The starting design is a 94-residue minibinder built from four helices, and its target is a DUF1236 domain-containing protein from Aureimonas, possibly a single domain of it.

Target sequence: MVRKLGFALVALCCLTGASLAQDSAPSIYDYALQHPTEDARLPSPPSIGASVPQSVEVHQAEGGNGVYGYFYYEGRPVVVDMTTRSIVRVG

Starting design: SNEQKELMKYIAEIVREVEKNFEKIVREAEKNPQIMIDLLKLMEEILERVEFKSAEFEEQIEKRLNKLIEALQSGDAEIFLAKFLSILKYILDN

The binder presents mainly its third and fourth helices. From helix 4, I79 and A82 rest against target V88, while L85, S86 and K89 meet the target's S47–G49 loop, joined by F22 of helix 1. From helix 3, R64 hydrogen-bonds to target S51 and T84. Salt bridges link binder K67 and K83 to target D81, and binder E78 to target R89. Binder E48 and L65 touch the target's N-terminal segment.

All structures and binding changes here are computed predictions, not measurements. Each candidate carries one mutation and is compared with the template, the best design up to that point.

## Candidate 1: E44D

E44D shortens an acidic side chain in binder helix 2 that grazes target L5. Basically, the mutation leaves predicted binding where it was. D44 lies against target K4, and binder L65 loses touch with L5. These N-terminal contacts seem to count for little, and the template is unchanged.

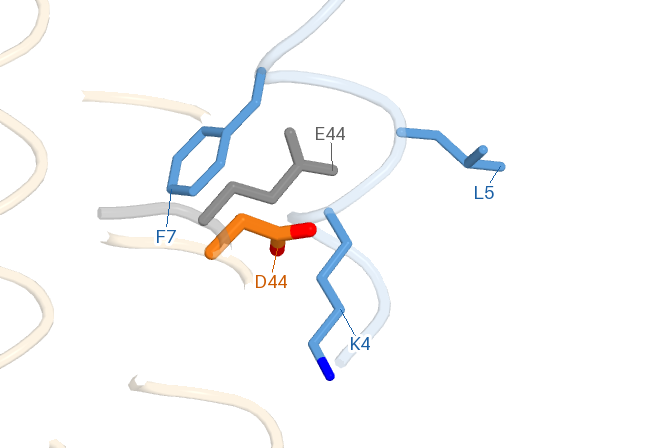
E44D near target K4, L5 and F7, with the old side chain in gray, the new one in orange and target residues in blue. Dashes in these pictures mark polar contacts in a single prediction; the description keeps to bonds found in a majority of the models.

## Candidate 2: I79F

I79F puts an aromatic ring in helix 4, where isoleucine rests against target V88. This variant is predicted to be a much weaker binder than the template and is dropped. F79 meets target A25 and Y68 instead, the binder repositions, and its K83 no longer lies against target D81. The ring is probably too bulky for the space beside V88.

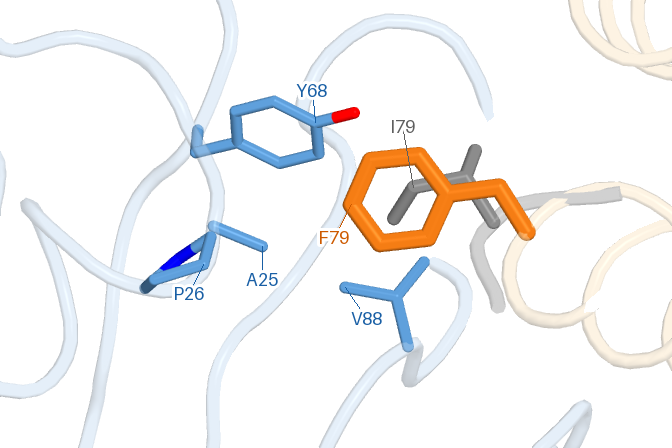
I79F with target A25, P26, Y68 and V88.

## Candidate 3: K67Y

K67Y replaces the helix 3 lysine that pairs with target D81 and leans on T83. Predicted binding after K67Y is far weaker, so lysine stays. The tyrosine contacts target T83 and T84, and binder K63 gains a hydrogen bond to the T83 backbone. But the salt bridge is gone, as are binder R64's hydrogen bonds. A neutral ring cannot complement the aspartate's charge, and it apparently unsettles its neighbours too.

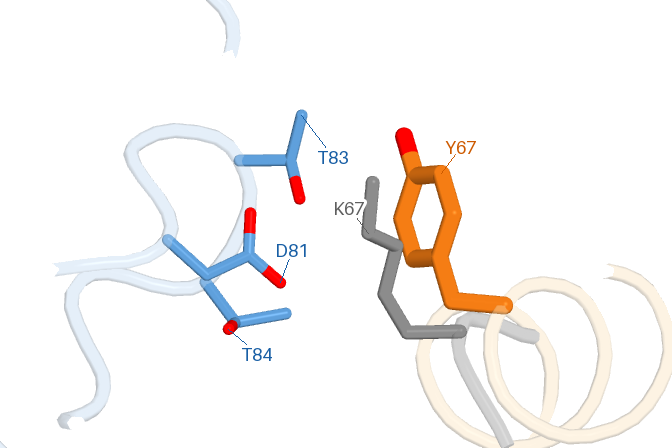
K67Y with target D81, T83 and T84.

## Candidate 4: K89S

K89S shortens the helix 4 lysine that hydrogen-bonds to target S47 and the I48 backbone while lying along G49. Basically, this pushes predicted binding sharply downward, and the candidate is discarded. No reliable bound arrangement emerges, so its contacts cannot be read. Serine can donate a hydrogen bond, but probably lacks the reach to do so here.

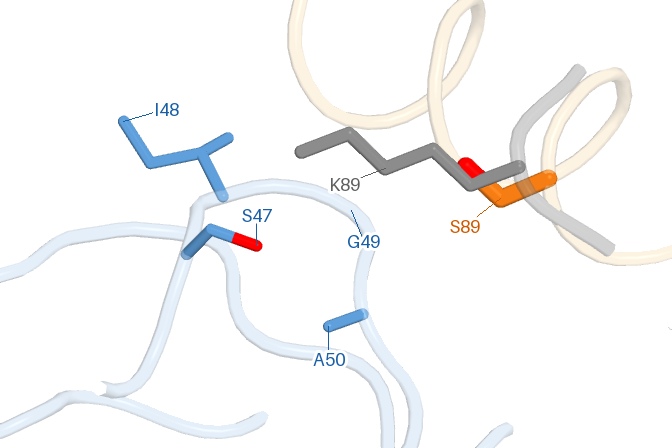
K89S with target S47, I48, G49 and A50.

## Candidate 5: L68F

L68F enlarges a hydrophobic helix 3 residue that has no consistent contact with the target. The variant is predicted to be a stronger binder and becomes the template. F68 also stays clear of the target, while the binder settles differently and its L65 leaves target L5. The contacts do not explain the gain, though altered packing within the binder is one possibility.

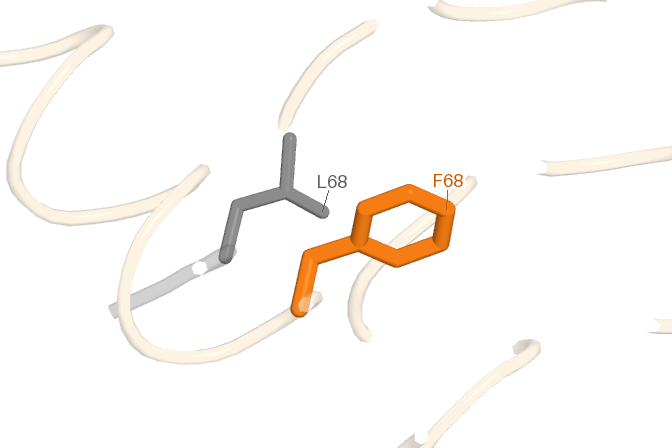
L68F, with no target residue close enough to be drawn.

## Candidate 6: K63Y

K63Y introduces a ring in helix 3, where lysine only brushes target T83 and T84. Modelled binding after K63Y is far weaker, and the mutation is rejected. Y63 presses against both threonines and hydrogen-bonds to the T83 backbone. Meanwhile the binder moves, its R64 loses its hydrogen bonds, and its K67 parts from target D81. The new contacts seem to displace more valuable ones.

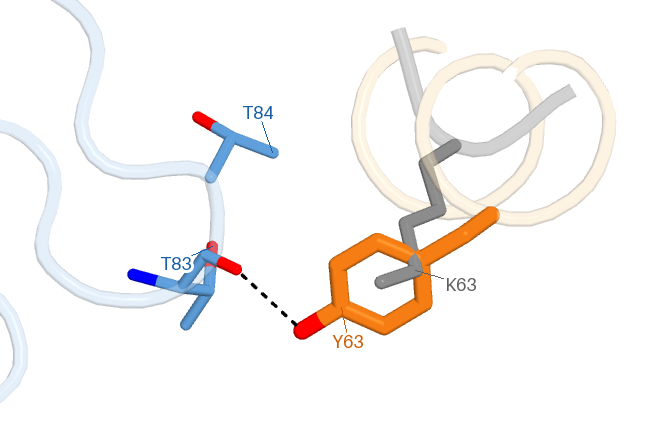
K63Y with target T83 and T84.

## Candidate 7: D38K

D38K reverses a charge in helix 2, at a position with no lasting target contact. Basically, predicted binding goes nowhere, and the template stands. K38 makes no regular contact either, although binder K67 now lies closer against target D81. The charge is probably too remote to matter.

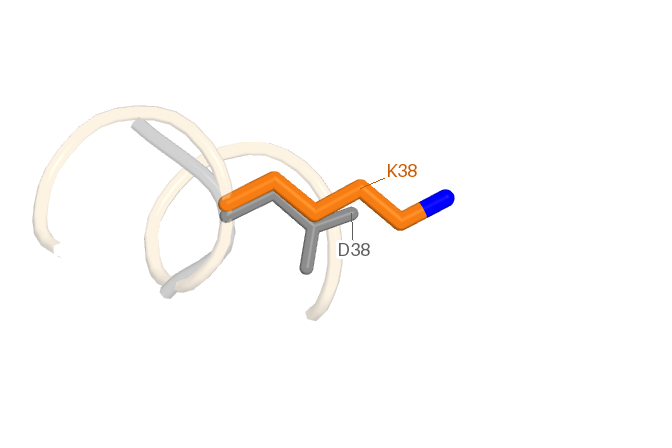
D38K, with no target residue near enough to show.

## Candidate 8: K89I

K89I places a branched hydrocarbon where the binder's lysine hydrogen-bonds to target S47 and I48 and contacts G49. This variant is expected to bind much more weakly than the template and is set aside. Isoleucine keeps the G49 contact but cannot make the hydrogen bonds. Together with K89S, this suggests that the loop needs both length and a polar tip.

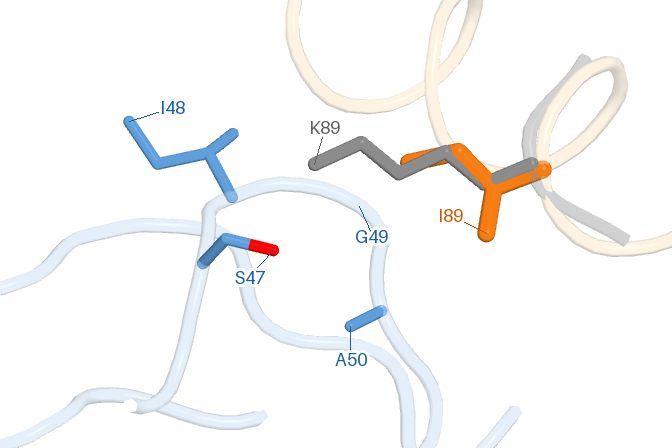
K89I with target S47, I48, G49 and A50.

## Candidate 9: E44L

E44L removes the charge from a helix 2 glutamate that, in the present template, rests against target F7. Computed binding after E44L is essentially the same, so glutamate remains. The leucine finds no stable partner on the target. As with E44D, the position appears to contribute little.

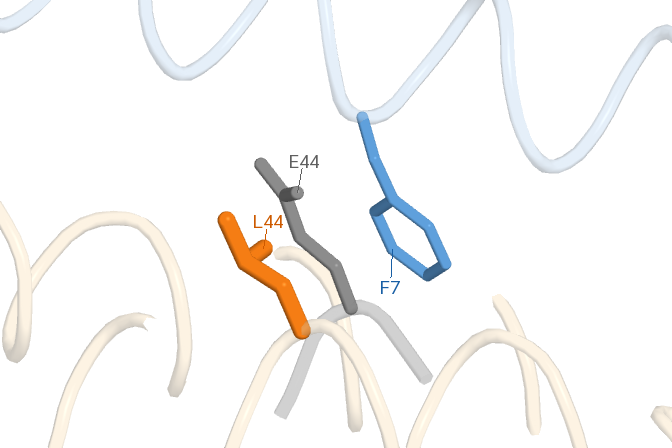
E44L with target F7.

## Candidate 10: R64A

R64A cuts back the helix 3 arginine that hydrogen-bonds to target S51 and the T84 backbone and also lies against T84. Basically, this drives predicted binding steeply downward, and arginine is kept. The variant cannot be placed on the target with confidence. Arginine's long chain and branched donor group bridge two target loops, a likely anchor that a methyl group cannot supply.

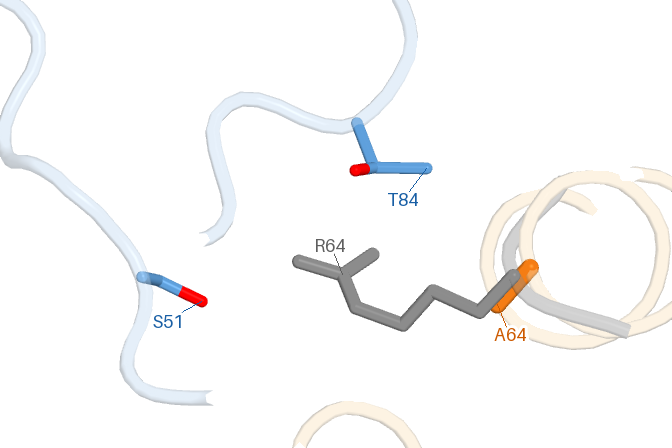
R64A laid onto the earlier design's pose, with target S51 and T84.

## Candidate 11: A82M

A82M lengthens the small helix 4 residue that sits against target V88. The variant is predicted to be a far weaker binder than the template and goes no further. Its position on the target is uncertain. Alanine probably lets the helix approach the target strand closely, leaving no room for methionine.

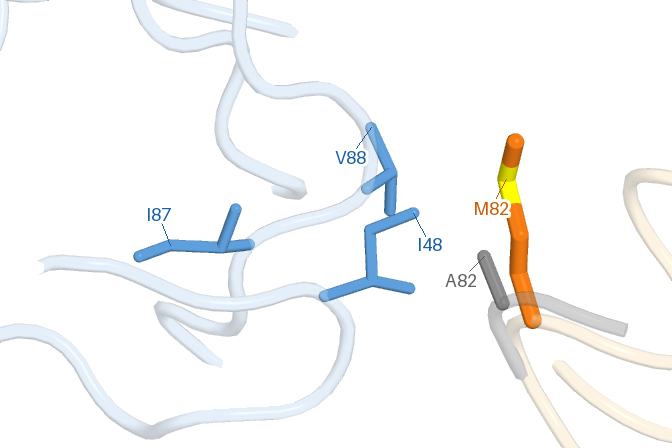
A82M with target I48, I87 and V88.

## Candidate 12: Q73K

Q73K adds a charge at the end of helix 3, where glutamine hydrogen-bonds to the backbone of target C13. Predicted binding after Q73K is about the same, and the template holds. Lysine gives up that bond and touches target L15. Either the exchange is even or neither peripheral contact is worth much.

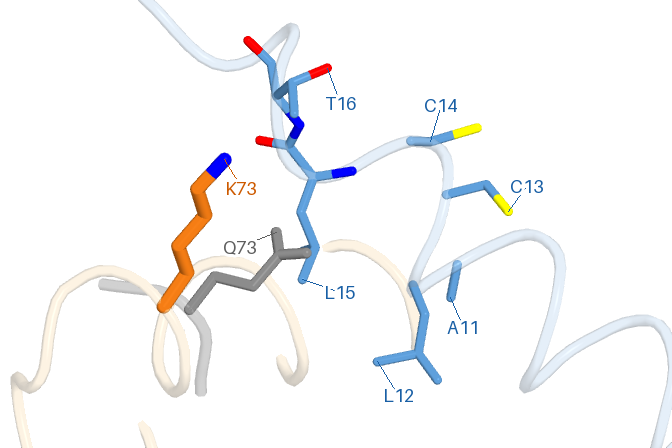
Q73K with target residues A11 through T16.

## Candidate 13: K83L

K83L replaces the helix 4 lysine that lies against target D81 and forms a salt bridge with it. Basically, this pushes predicted binding strongly upward, and the candidate becomes the template, carrying L68F with it. L83 itself only skims target T84. Elsewhere, binder I79 gains contact with target Y68, and binder S86 hydrogen-bonds to the target's own S86.

Binder K67 still pairs with D81, so K83 may have been redundant. Charged groups are costly to strip of water, and a shorter, neutral side chain may let helix 4 seat more snugly.

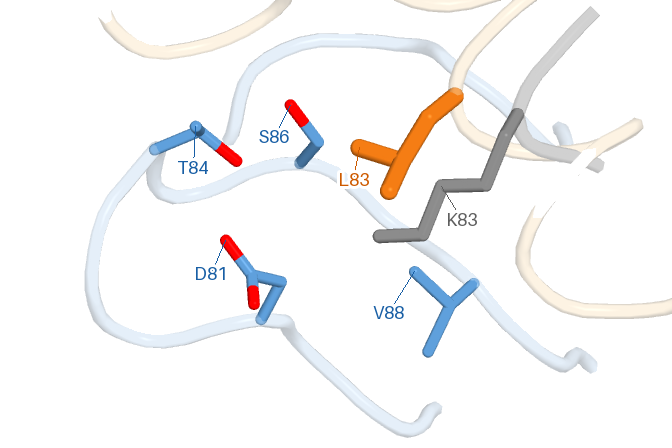
K83L with target D81, T84, S86 and V88.

## Candidate 14: K67R

K67R substitutes arginine for the binder lysine that pairs with target D81 and touches T83. The variant is predicted to bind about as well as the template and is not adopted. R67 preserves both interactions, lies against D81 and adds a hydrogen bond to target Y68. Set beside K67Y, this suggests that a positive charge on a flexible chain matters more than the extra bond.

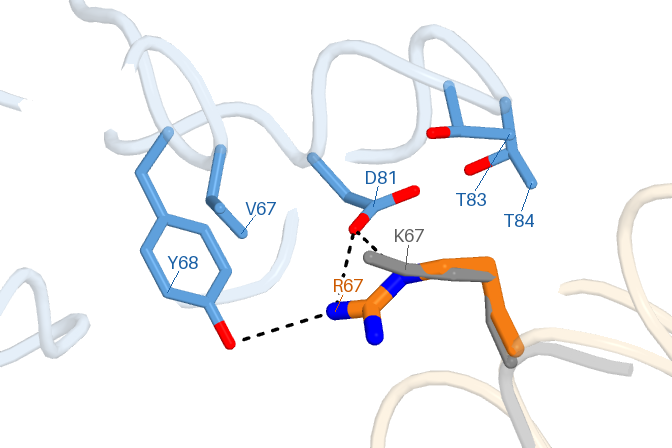
K67R with target V67, Y68, D81, T83 and T84.

## Candidate 15: K63L

K63L makes a hydrophobic residue of the helix 3 lysine that lightly touches target T83 and T84. Modelled binding after K63L is about unchanged, so the template keeps lysine. Leucine approaches the threonines just as lightly. The charge appears dispensable, which points to tyrosine's ring or its new contacts as the trouble with K63Y.

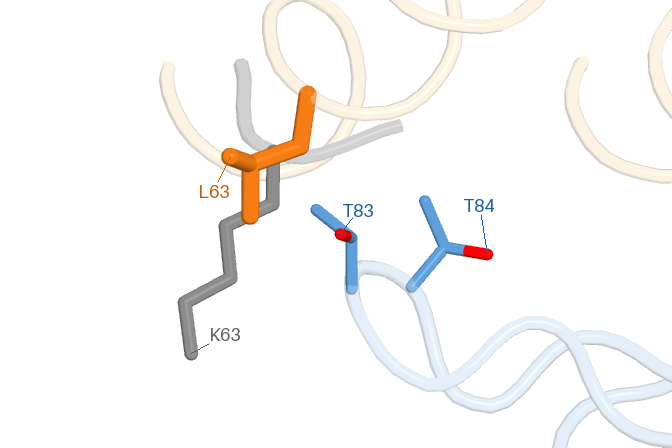
K63L with target T83 and T84.

## Candidate 16: E58K

E58K reverses the charge of a helix 3 residue with no persistent target partner. Basically, predicted binding stays level, and the mutation is not retained. The binder sits somewhat differently, but K58 finds no regular partner either, which probably explains the indifference.

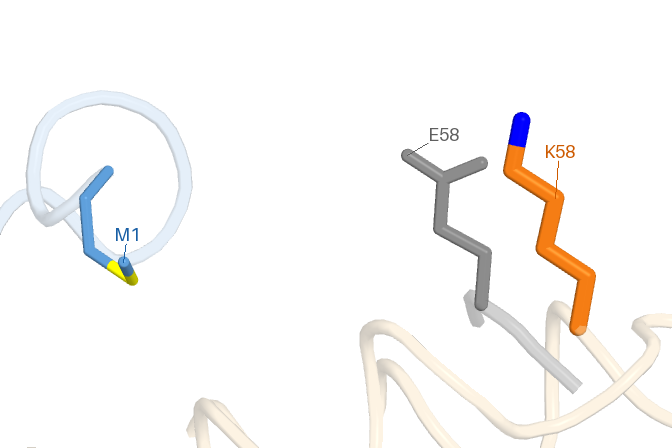
E58K with target M1.

## Candidate 17: I61T

I61T puts a smaller, polar residue at a helix 3 position that does not consistently reach the target. This variant is much the same as the template in predicted binding, and the template stays. T61 forms no dependable contact, while binder K63 settles against target T83 and T84 to no evident benefit.

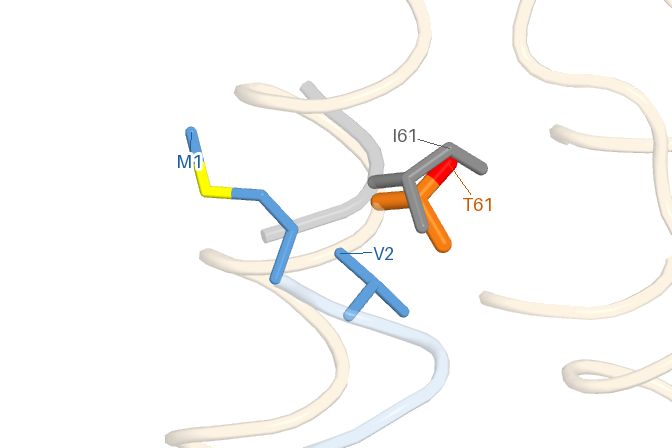
I61T with target M1 and V2.

## The resulting design

The best design overall is L68F/K83L. It is predicted to bind far more strongly than the starting design, and its interface is modelled with confidence.

Final design: SNEQKELMKYIAEIVREVEKNFEKIVREAEKNPQIMIDLLKLMEEILERVEFKSAEFEEQIEKRLNKFIEALQSGDAEIFLALFLSILKYILDN

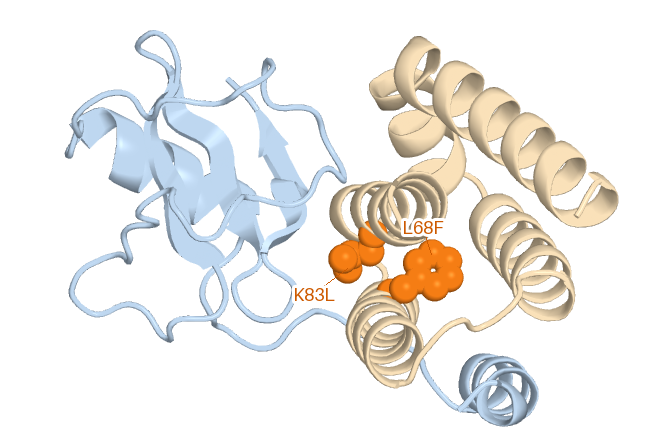
The whole final complex, with the target in pale blue, the binder in pale orange and the side chains that differ from the start as orange spheres.

The predictions favor a binder anchored by long, basic side chains: R64 bridging target S51 and T84, K89 hydrogen-bonding to the target's S47–G49 loop, and lysine or arginine at 67 facing target D81. Against target V88 they favor a close fit, with isoleucine at binder position 79 and alanine at 82. Leucine is preferred to lysine at binder position 83, despite the salt bridge it forfeits, and phenylalanine to leucine at 68, for reasons the contacts leave open.

Binder F22 and L85 against target I48, binder E78 paired with target R89, binder S86 beside target G49 and S86, and binder F52 against target V2 complete the interface, but none has been varied. The substitutions tried at binder positions 38, 44, 58, 61 and 73 make little predicted difference.

The changes to avoid, by these predictions, are removing the long polar side chains at binder positions 64 and 89, adding bulk at 79 or 82, and placing tyrosine at 63 or 67, where new contacts come at the expense of the anchors.